Shaping an antibody Fv against an NAD(P)-dependent oxidoreductase

The binder covers a patch of helices, strands and loops on an NAD(P)-dependent oxidoreductase from Pseudomonadota. Arginines and acidic residues share this surface with leucines, a valine, tyrosines and a glycine-containing loop.

Target sequence: MELFRISGIYGPGRNLIERLRRGGYVAVAWDPPRYANRIHVDDLVEGVVAAIARPRPGRVVNLTDDLPSPHADYVRALARAAGAPDPLVLAPEEARRRLSPDYLAFFRANRRVSNRLLHRELLPRLRYPSFRAALPSLLAGGA

Starting Fv: VH: QVQLQQPGAELVQPGTSVRLSCKASGYTFTKGYMHWVKQRPGQGLEWIGEIDPSKGKTNYNEKFKTKATLTVDKSSSTAYMQLSSLTSEDSAVYYCTREKKGSLALDYWGQGTLVTVSA VL: DIQMTQSPASLSASVGETVTITCRASGNTFFNLAWYQQKQGKSPQLLVYNVNRLADGVPSRFSGSESGTQYSLKINSLQPEDFGSYYCQHGSVGSHTFGSGTKLELK

Predicted structure:
């Protein structure tokens, strides 16, 4: 039995472009920064396929790309690339004052997850090592 | 006790501007966003915009972006809304209302100012 | 923007009945859903915030709930002072949307 720990999946038709195009997207600029982990769906699939082809019982693999990054940086870059309105970025104190605790829970992730085993055993190179590398693919794929 | 005090009525001429006031008391004025809401007679509620009293930052409903201008005077704990280029469609009750901490809900409302744009 | 579809537009009920008013959101509200009561000639008053939290001073016969993108305000054991108009509201930073309202009339 092998276990995959899958980070935030993104790709063509599975991203925030259409939501960002509507405008008014809210993000928080945490200080110190809080990091989220992501993986492009193509690399996720290739990682799983590689694990099926080369099974190793008891293996626990983090399926995540090379660049953990703050959510605000991701959505800001995605909006710019898509020509969408910039997100409304709140300071942490304003976010804690205005947003409900349940809504704030969506921004609580603060972990940089190692993908060293993924590179060593399954995918020596990722097709999309970061969301920035994937931006052209996301724009071509659309919703 | 939280209070938002508004004038009861304003009678204005078409094509002019009016500035509506909302005097806050009973809480720290700069700690909560102030909102403005329109209600035409017999009609529902329509959000106009919000202002951060501490920094003056505003956000508007797109429908009102050229109609309304929100400001504050921190020294008097007073929020203002200026309505420009008045028409009969602007005849309504206008409420100021305070944002509740941690919810984006609107927990205290002024009594409203009835704006009548005379023909 | 998230749109709020409120129903029914009007409702007649007797004292002591239980009534339910609904709002359907066009998308995820992230728990930023509130209910207001407006009596004839008066300002709106907050009843419920964050889906199911009663505002200060609101009687416990009022309750809010959700199922998916549908939100409900329930009034148990209706009292004469409960008639008036009810509005749901979704709030986000820089965007607020009210439902069209429900007029609650006593029989």
């Amino acid at each position: 039995m092998e276990l995959f720990r899958i980070s935030g999946i993104y790709g063509p038709g599975r991203n925030l472009i259409e939501r960002l195009r509507r405008g008014g997207y809210v993000a928080v600029a945490w200080d110190p920064p809080r990091y989220a982990n992501r993986i492009h769906v193509d690399d996720l699939v290739e990682g799983v396929v590689a694990a099926i082809a080369r099974p190793r019982p008891g293996r626990v693999v983090n399926l995540t790309d090379d660049l953990p990054s703050p959510h605000a940086d991701y959505v800001r870059a995605l909006a710019r690339a898509a020509g969408a309105p910039d997100p409304l970025v709140l300071a942490p104190e304003e976010a804690r004052r205005r947003l409900s605790p349940d809504y704030l829970a969506f921004f609580r992730a603060n972990r940089r997850v190692s993908n060293r085993l993924l590179h060593r055993e399954l995918l020596p190179r990722l097709r999309y090592p970061s969301f920035r590398a994937a931006l052209p693919s996301l724009l071509a794929g659309g919703a | 006790q939280v209070q938002l005090q508004q004038p009861g009525a304003e009678l204005v001429q078409p094509g002019t501007s009016v500035r509506l006031s909302c005097k806050a008391s009973g809480y720290t004025f700069t700690k909560g966003y102030m909102h403005w809401v329109k209600q035409r007679p017999g009609q529902g509620l329509e959000w106009i915009g919000e202002i951060d009293p501490s920094k003056g930052k505003t956000n508007y409903n797109e429908k009102f972006k050229t109609k309304a201008t929100l400001t504050v005077d921190k020294s008097s704990s007073t929020a203002y809304m200026q309505l420009s280029s008045l028409t009969s469609e602007d005849s309504a009750v206008y409420y100021c209302t305070r944002e509740k901490k941690g919810s984006l809900a609107l927990d205290y409302w002024g009594q409203g100012t009835l704006v009548t744009v005379s023909a | 923007d998230i749109q709020m579809t409120q129903s029914p537009a009007s409702l007649s009920a007797s004292v002591g009945e239980t009534v339910t008013i609904t709002c359907r959101a066009s998308g995820n509200t992230f728990f930023n859903l509130a209910w207001y009561q407006q009596k004839q000639g008066k300002s709106p008053q907050l009843l419920v915030y964050n889906v199911n939290r009663l505002a200060d001073g609101v009687p416990s016969r009022f309750s809010g709930s959700e199922s998916g993108t549908q939100y409900s305000l329930k009034i148990n054991s209706l009292q004469p002072e409960d008639f008036g108009s009810y509005y749901c509201q979704h709030g986000s930073v820089g965007s607020h949307t009210f439902g069209s309202g429900t007029k609650l009339e006593l029989k």

All complexes here are modeled, and all binding outcomes are predicted from them rather than measured. Numbering is sequential along each chain. Each variant is made from, and compared with, the best design so far, called the working design.

1. Heavy K57W/E99Y/G102W/L104W is predicted to weaken binding. The swaps put large aromatic rings into CDR-H2 and CDR-H3. Neither this variant nor the starting Fv can be placed reliably on the target, so contacts cannot explain the result. The starting Fv remains the working design.

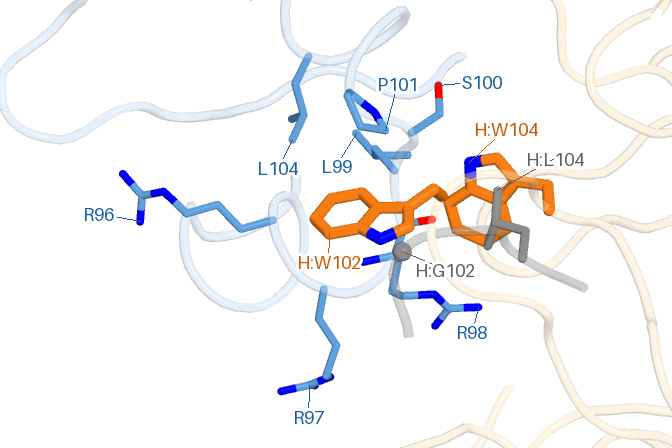
Heavy G102W/L104W is shown with old side chains in gray, new ones in orange, and target residues, including Arg97 and Arg98, in blue. Throughout, dashed lines are the polar contacts of just the one model drawn; only those that persist from model to model count as bonds in the text.

2. Light V93P brings a predicted gain and becomes the working design. The model now settles on a defined complex, with this CDR-L3 proline against target Val26, Leu90, Arg98 and Leu99. Proline probably helps by restraining the loop while offering a compact ring to a largely nonpolar patch.

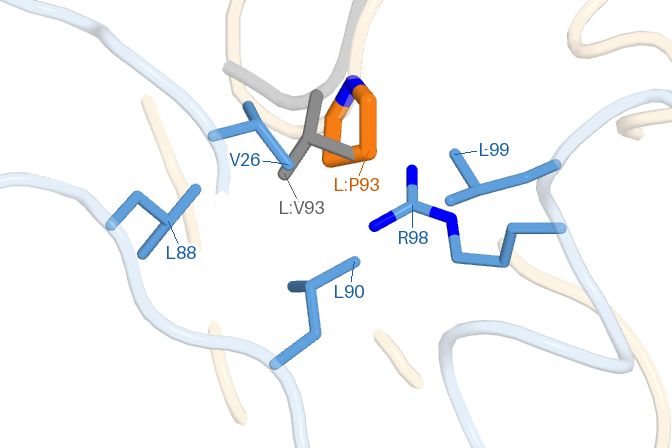
Light V93P is shown with target Val26, Leu88, Leu90, Arg98 and Leu99.

3. With light F31Y/N32L/S92D/P93T, predicted affinity is much lower. In the working design, light Phe31 of CDR-L1 rests on target Asp102, while light Asn32 and Ser92 only graze the surface. The variant has no dependable placement. Exchanging the proline for polar threonine is a plausible cause, though it is not isolated.

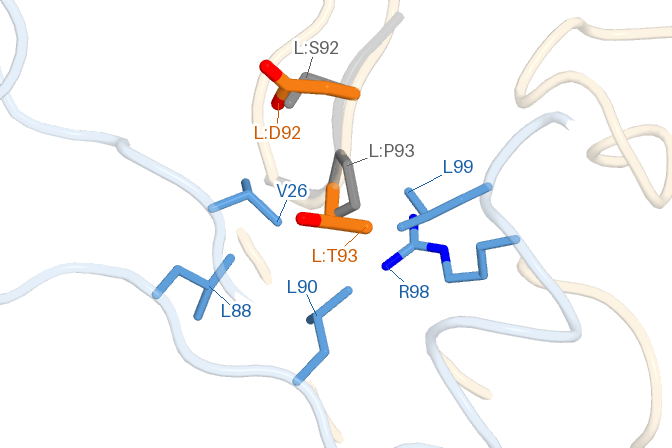
Light S92D/P93T is overlaid on the earlier complex beside target Val26, Leu90 and Arg98.

4. Heavy G102L is predicted to be strongly deleterious. The glycine, in CDR-H3, forms a main-chain hydrogen bond with the backbone of target Arg97, and this swap alone leaves the complex undefined. Leucine's branched side chain may suit the loop poorly in its present form. Glycine stays.

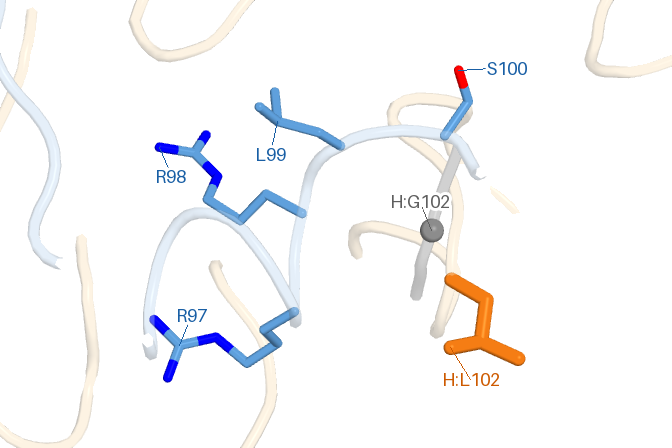
Heavy G102L is overlaid on the earlier complex beside target Arg97, Arg98, Leu99 and Ser100.

5. Heavy S54H/K101L with light S92R/H96F is predicted to strengthen binding and is carried forward. In CDR-L3, Arg92 lies against target Gly24, whereas serine only brushed target Val26, and Phe96 just reaches target Arg98. Heavy position 54 stays free, and heavy 101 still grazes target Arg97, where losing lysine's charge may ease repulsion. The backbone of heavy Lys31 also gains a hydrogen bond to that arginine. No single swap can be credited.

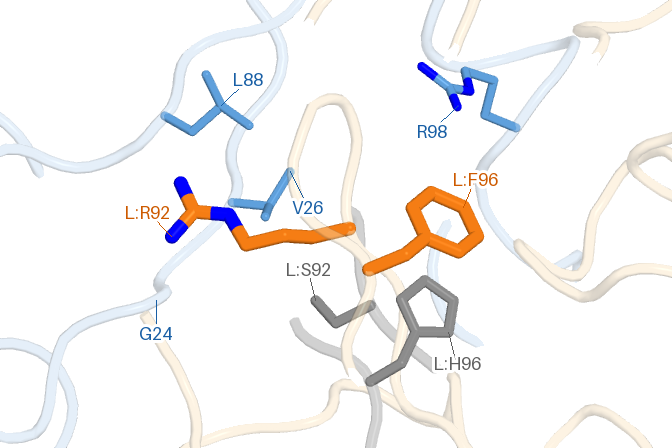
Light S92R/H96F is shown with target Gly24, Val26, Leu88 and Arg98.

6. Heavy G102F/L104I with light R92Q/P93K gives a large predicted loss. The swaps all fall on contacting CDR3 residues, and the variant finds no reliable orientation. Among the possible causes, lysine brings a positive charge to where light Pro93 nestles against target Leu88, Leu90 and the already positive Arg98.

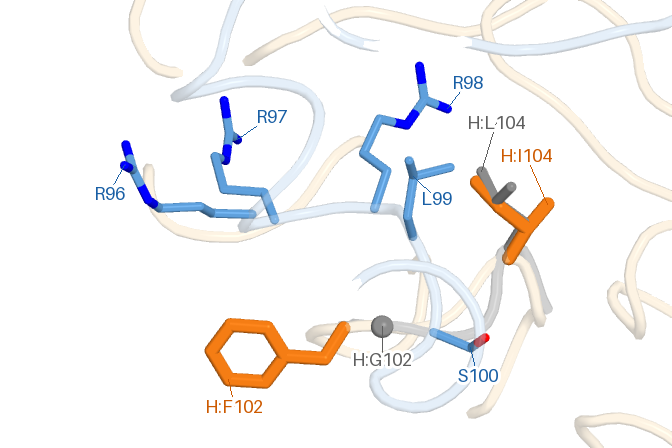
Heavy G102F/L104I is overlaid on the earlier complex beside target Arg96, Arg97 and Arg98.

7. Heavy Y33L/D52L/G102N with light P93A is predicted to weaken binding greatly. In the working design, Tyr33 of CDR-H1 hydrogen-bonds to target Glu94, and Asp52 of CDR-H2 forms a salt bridge with target Arg97. A leucine side chain can do neither, but the new complex is too uncertain to separate those losses from the glycine and proline swaps.

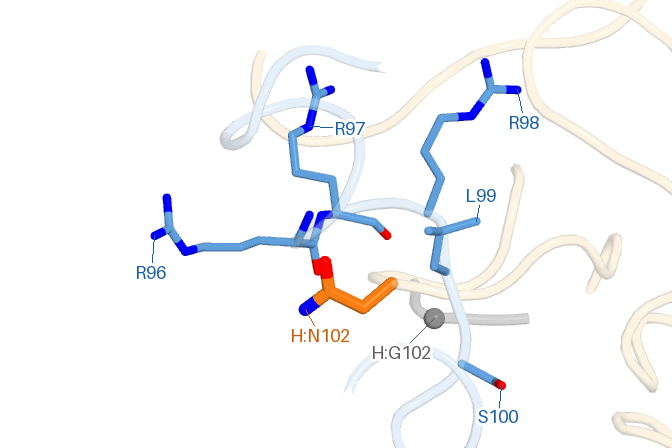
Heavy G102N is overlaid on the earlier complex beside target Arg96, Arg97 and Arg98.

8. For heavy K31S/L101R with light N32G/R53K, predicted affinity is far lower, and no clear binding mode remains. Heavy Lys31 and Leu101 both adjoin target Arg97, which an incoming arginine might repel. Neither replaced light residue has a lasting target contact, although glycine could loosen CDR-L1. Variant 5 remains the working design.

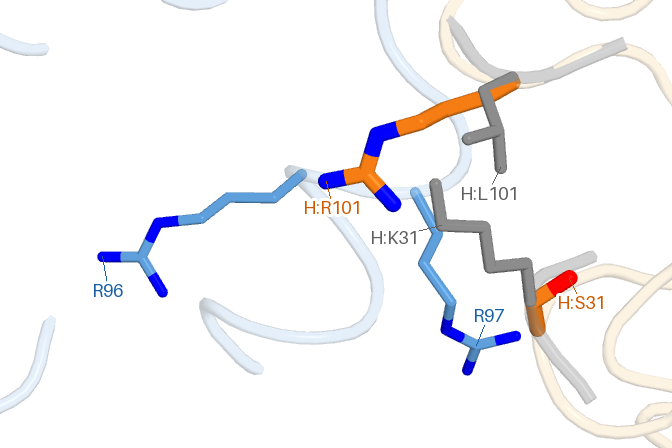
Heavy K31S/L101R is shown with target Arg96 and Arg97.

9. Heavy Y33L/P53F with light F30N/F31E is predicted to be beneficial and becomes the working design. In CDR-L1, Phe30 lay against target Arg19, Tyr25 and Tyr103; asparagine keeps the Tyr103 contact and hydrogen-bonds to target Arg19 and the Gly24 backbone. Light Glu31 gives up phenylalanine's contacts. Heavy Leu33 still meets target Arg98 but loses the bond to Glu94, and heavy Phe53 stays clear of the target. The new polar contacts may outweigh the losses.

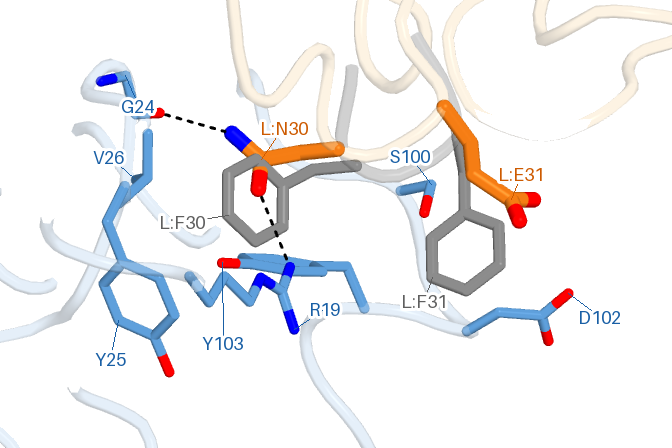
Light F30N/F31E is shown with target Arg19, Gly24, Tyr25, Asp102 and Tyr103.

10. Heavy G56D with light N32S/R53K yields a predicted gain and is kept. Before and after, heavy 56 and light 32 lack persistent contacts, and light 53 in CDR-L2 merely skims target Asp102. The effect may therefore be indirect. Heavy Ser103 gains a main-chain bond with target Arg98, and light Asn30 trades its bond to target Arg19 for one to the Val26 backbone.

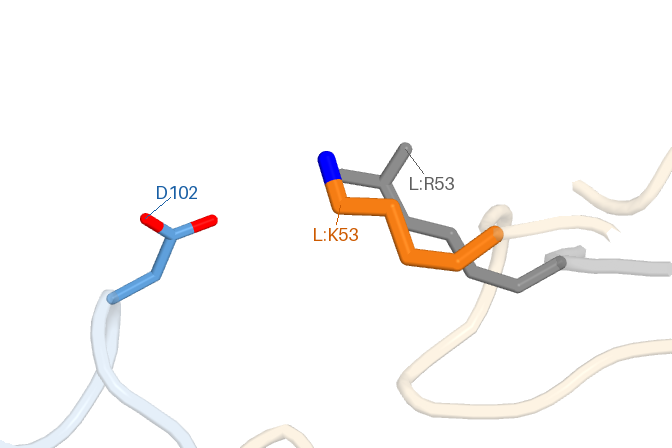
Light R53K is shown with target Asp102.

11. Heavy K31D/G32H/L33Y with light E31F is predicted to be deleterious. Heavy 31 and 32 keep their contacts, and heavy Tyr33 regains its bond to target Glu94. Light Phe31 replaces a charge now near target Asp102 and reaches target Phe106. These changes look favorable, but light Asn28 and Asn30 lose hydrogen bonds to target Arg19 and Val26, respectively, which may matter more than the added aromatic contact.

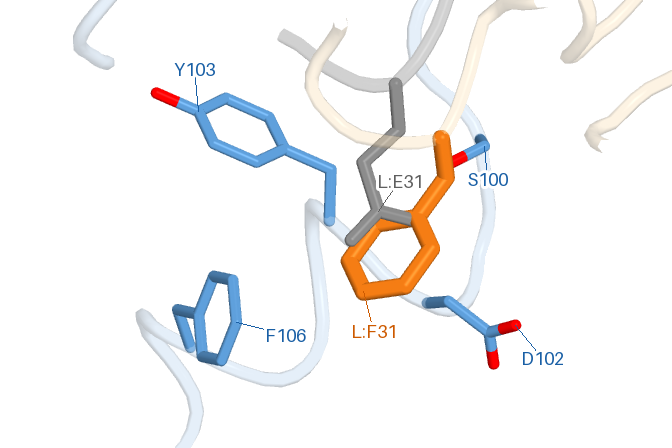
Light E31F is shown with target Ser100, Asp102, Tyr103 and Phe106.

12. Heavy L104I is predicted to be neutral, so leucine stays. Both isomers lean on target Arg98, suggesting that this CDR-H3 position accepts either branching pattern. Elsewhere, light Arg92 gains a hydrogen bond to the backbone of target Gly24, while heavy Lys31 loses its bond to target Arg97.

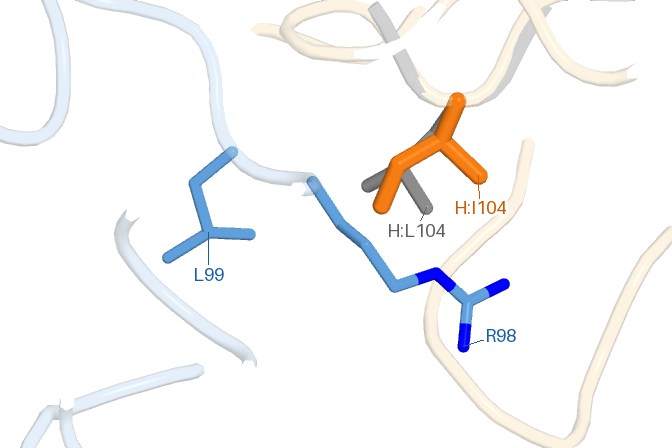
Heavy L104I is shown with target Arg98 and Leu99.

13. Heavy L33Q with light E31S/N50Q/P93W produces a large predicted loss and no trustworthy complex. Light Pro93 fits against target Leu90, Glu94 and Arg98, where tryptophan may be too bulky. The other swaps alter residues touching target Arg98, Tyr103 and Ser100, so they may share the cost.

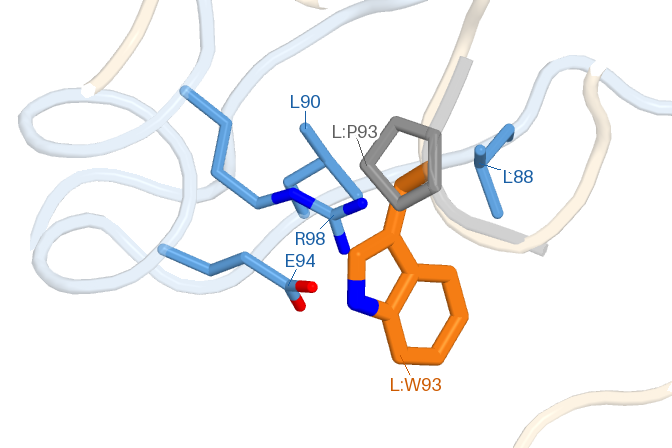
Light P93W is overlaid on the earlier complex beside target Leu88, Leu90, Glu94 and Arg98.

14. With heavy E99V and light N28H/N30D, predicted affinity falls sharply, and the placement becomes uncertain. Valine cannot keep the salt bridge between Glu99 of CDR-H3 and target Arg98. The light asparagines bond to the target backbone at Arg19, Gly23, Gly24 and Val26, and aspartate lacks asparagine's side-chain hydrogen-bond donor. Changes in either chain could be responsible.

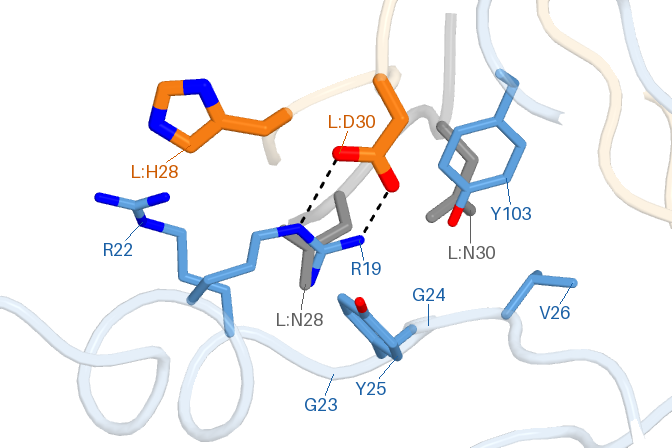
Light N28H/N30D is shown with target Arg19, Gly23, Gly24, Val26 and Tyr103.

15. Heavy K55Y/L104T with light N28S/N30G is predicted to weaken binding severely, leaving no well-defined complex. Serine is shorter than asparagine and glycine has no side chain, so the CDR-L1 hydrogen-bond network probably suffers. Threonine also offers target Arg98 less nonpolar surface than heavy Leu104 does. Lys55 of CDR-H2 has only glancing contacts to lose.

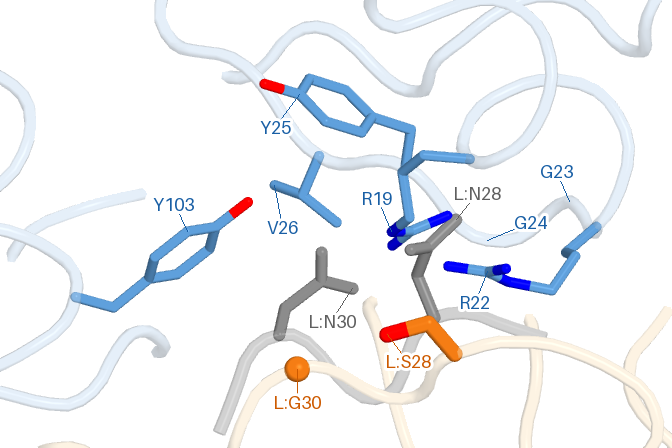
Light N28S/N30G is shown with target Arg19, Gly23, Gly24, Val26 and Tyr103.

16. Heavy L101R/S103W/L104Q with light N30I carries a large predicted loss. The Fv shifts, and CDR-H3 stays engaged: Arg101 meets target Arg97, Trp103 covers target Ser100 and Pro101, and Gln104 bonds to the backbone of target Arg98. However, light Ile30 loses hold of the target, and light Asn28 loses its bond to the target's Arg19 backbone. The heavy-chain contacts apparently cannot compensate.

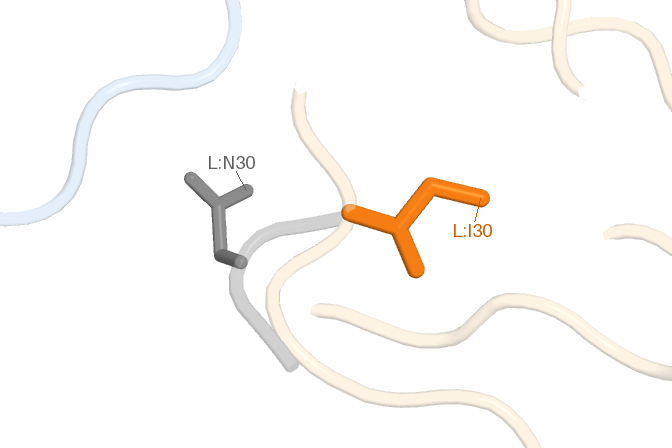
Light N30I is shown with the old binder overlaid on the new placement and no target residue close enough to draw.

17. Heavy G32S/L101P/G102Y with light N28D leaves predicted affinity about unchanged and is not adopted. Heavy Ser32 loses a faint contact with target Arg97. Heavy Tyr102 keeps the main-chain bond to that residue and lies along target Arg96 and Arg97, so glycine is not essential, at least alongside heavy Pro101 and these other swaps. Light Asp28 forms a salt bridge with target Arg19, perhaps offsetting hydrogen bonds lost at light 28 and 30.

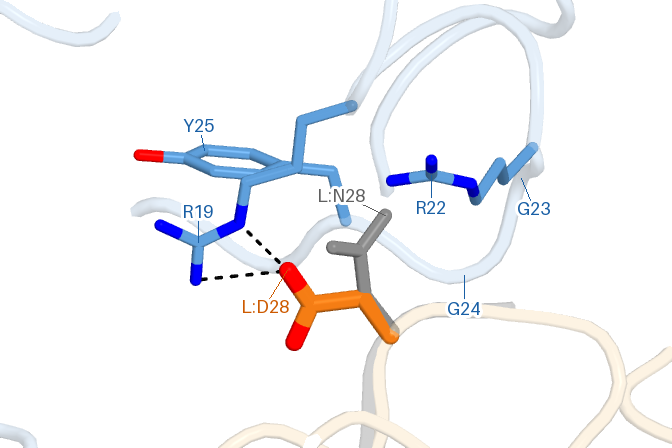
Light N28D is shown with target Arg19, Gly23, Gly24 and Tyr25.

The best design overall is variant 10, which carries heavy Y33L/P53F/S54H/G56D/K101L and light F30N/F31E/N32S/R53K/S92R/V93P/H96F. Its predicted affinity is far higher than that of the starting Fv, and its interface is modeled with moderate confidence.

Final Fv: VH: QVQLQQPGAELVQPGTSVRLSCKASGYTFTKGLMHWVKQRPGQGLEWIGEIDFHKDKTNYNEKFKTKATLTVDKSSSTAYMQLSSLTSEDSAVYYCTREKLGSLALDYWGQGTLVTVSA VL: DIQMTQSPASLSASVGETVTITCRASGNTNESLAWYQQKQGKSPQLLVYNVNKLADGVPSRFSGSESGTQYSLKINSLQPEDFGSYYCQHGRPGSFTFGSGTKLELK

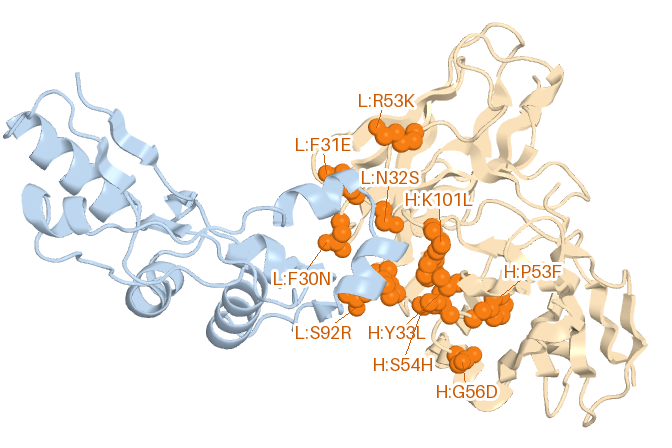
The final complex is shown with the target in pale blue, the binder in pale orange, and side chains that differ from the start as orange spheres.

The predictions favor a binder that engages three neighboring regions. At target Arg97 and Arg98, they favor acidic partners (heavy Glu50, Asp52 and Glu99), aliphatic contact from heavy Leu33 and from leucine or isoleucine at heavy 104, and main-chain bonds from heavy 102 and 103. Beside target Leu90, they favor proline at light 93, the only swap with a predicted gain on its own. From target Arg19 to Val26, they favor small hydrogen-bonding side chains: asparagine at light 30, and asparagine or possibly aspartate at light 28.

The predictions argue against leucine at heavy 102, where glycine is the safest choice although tyrosine is tolerated in one combination. Less directly, since the evidence comes from grouped swaps, they disfavor replacing light Pro93, removing the acidic partners of the target's arginines, and adding aromatic contact at the expense of the CDR-L1 hydrogen bonds.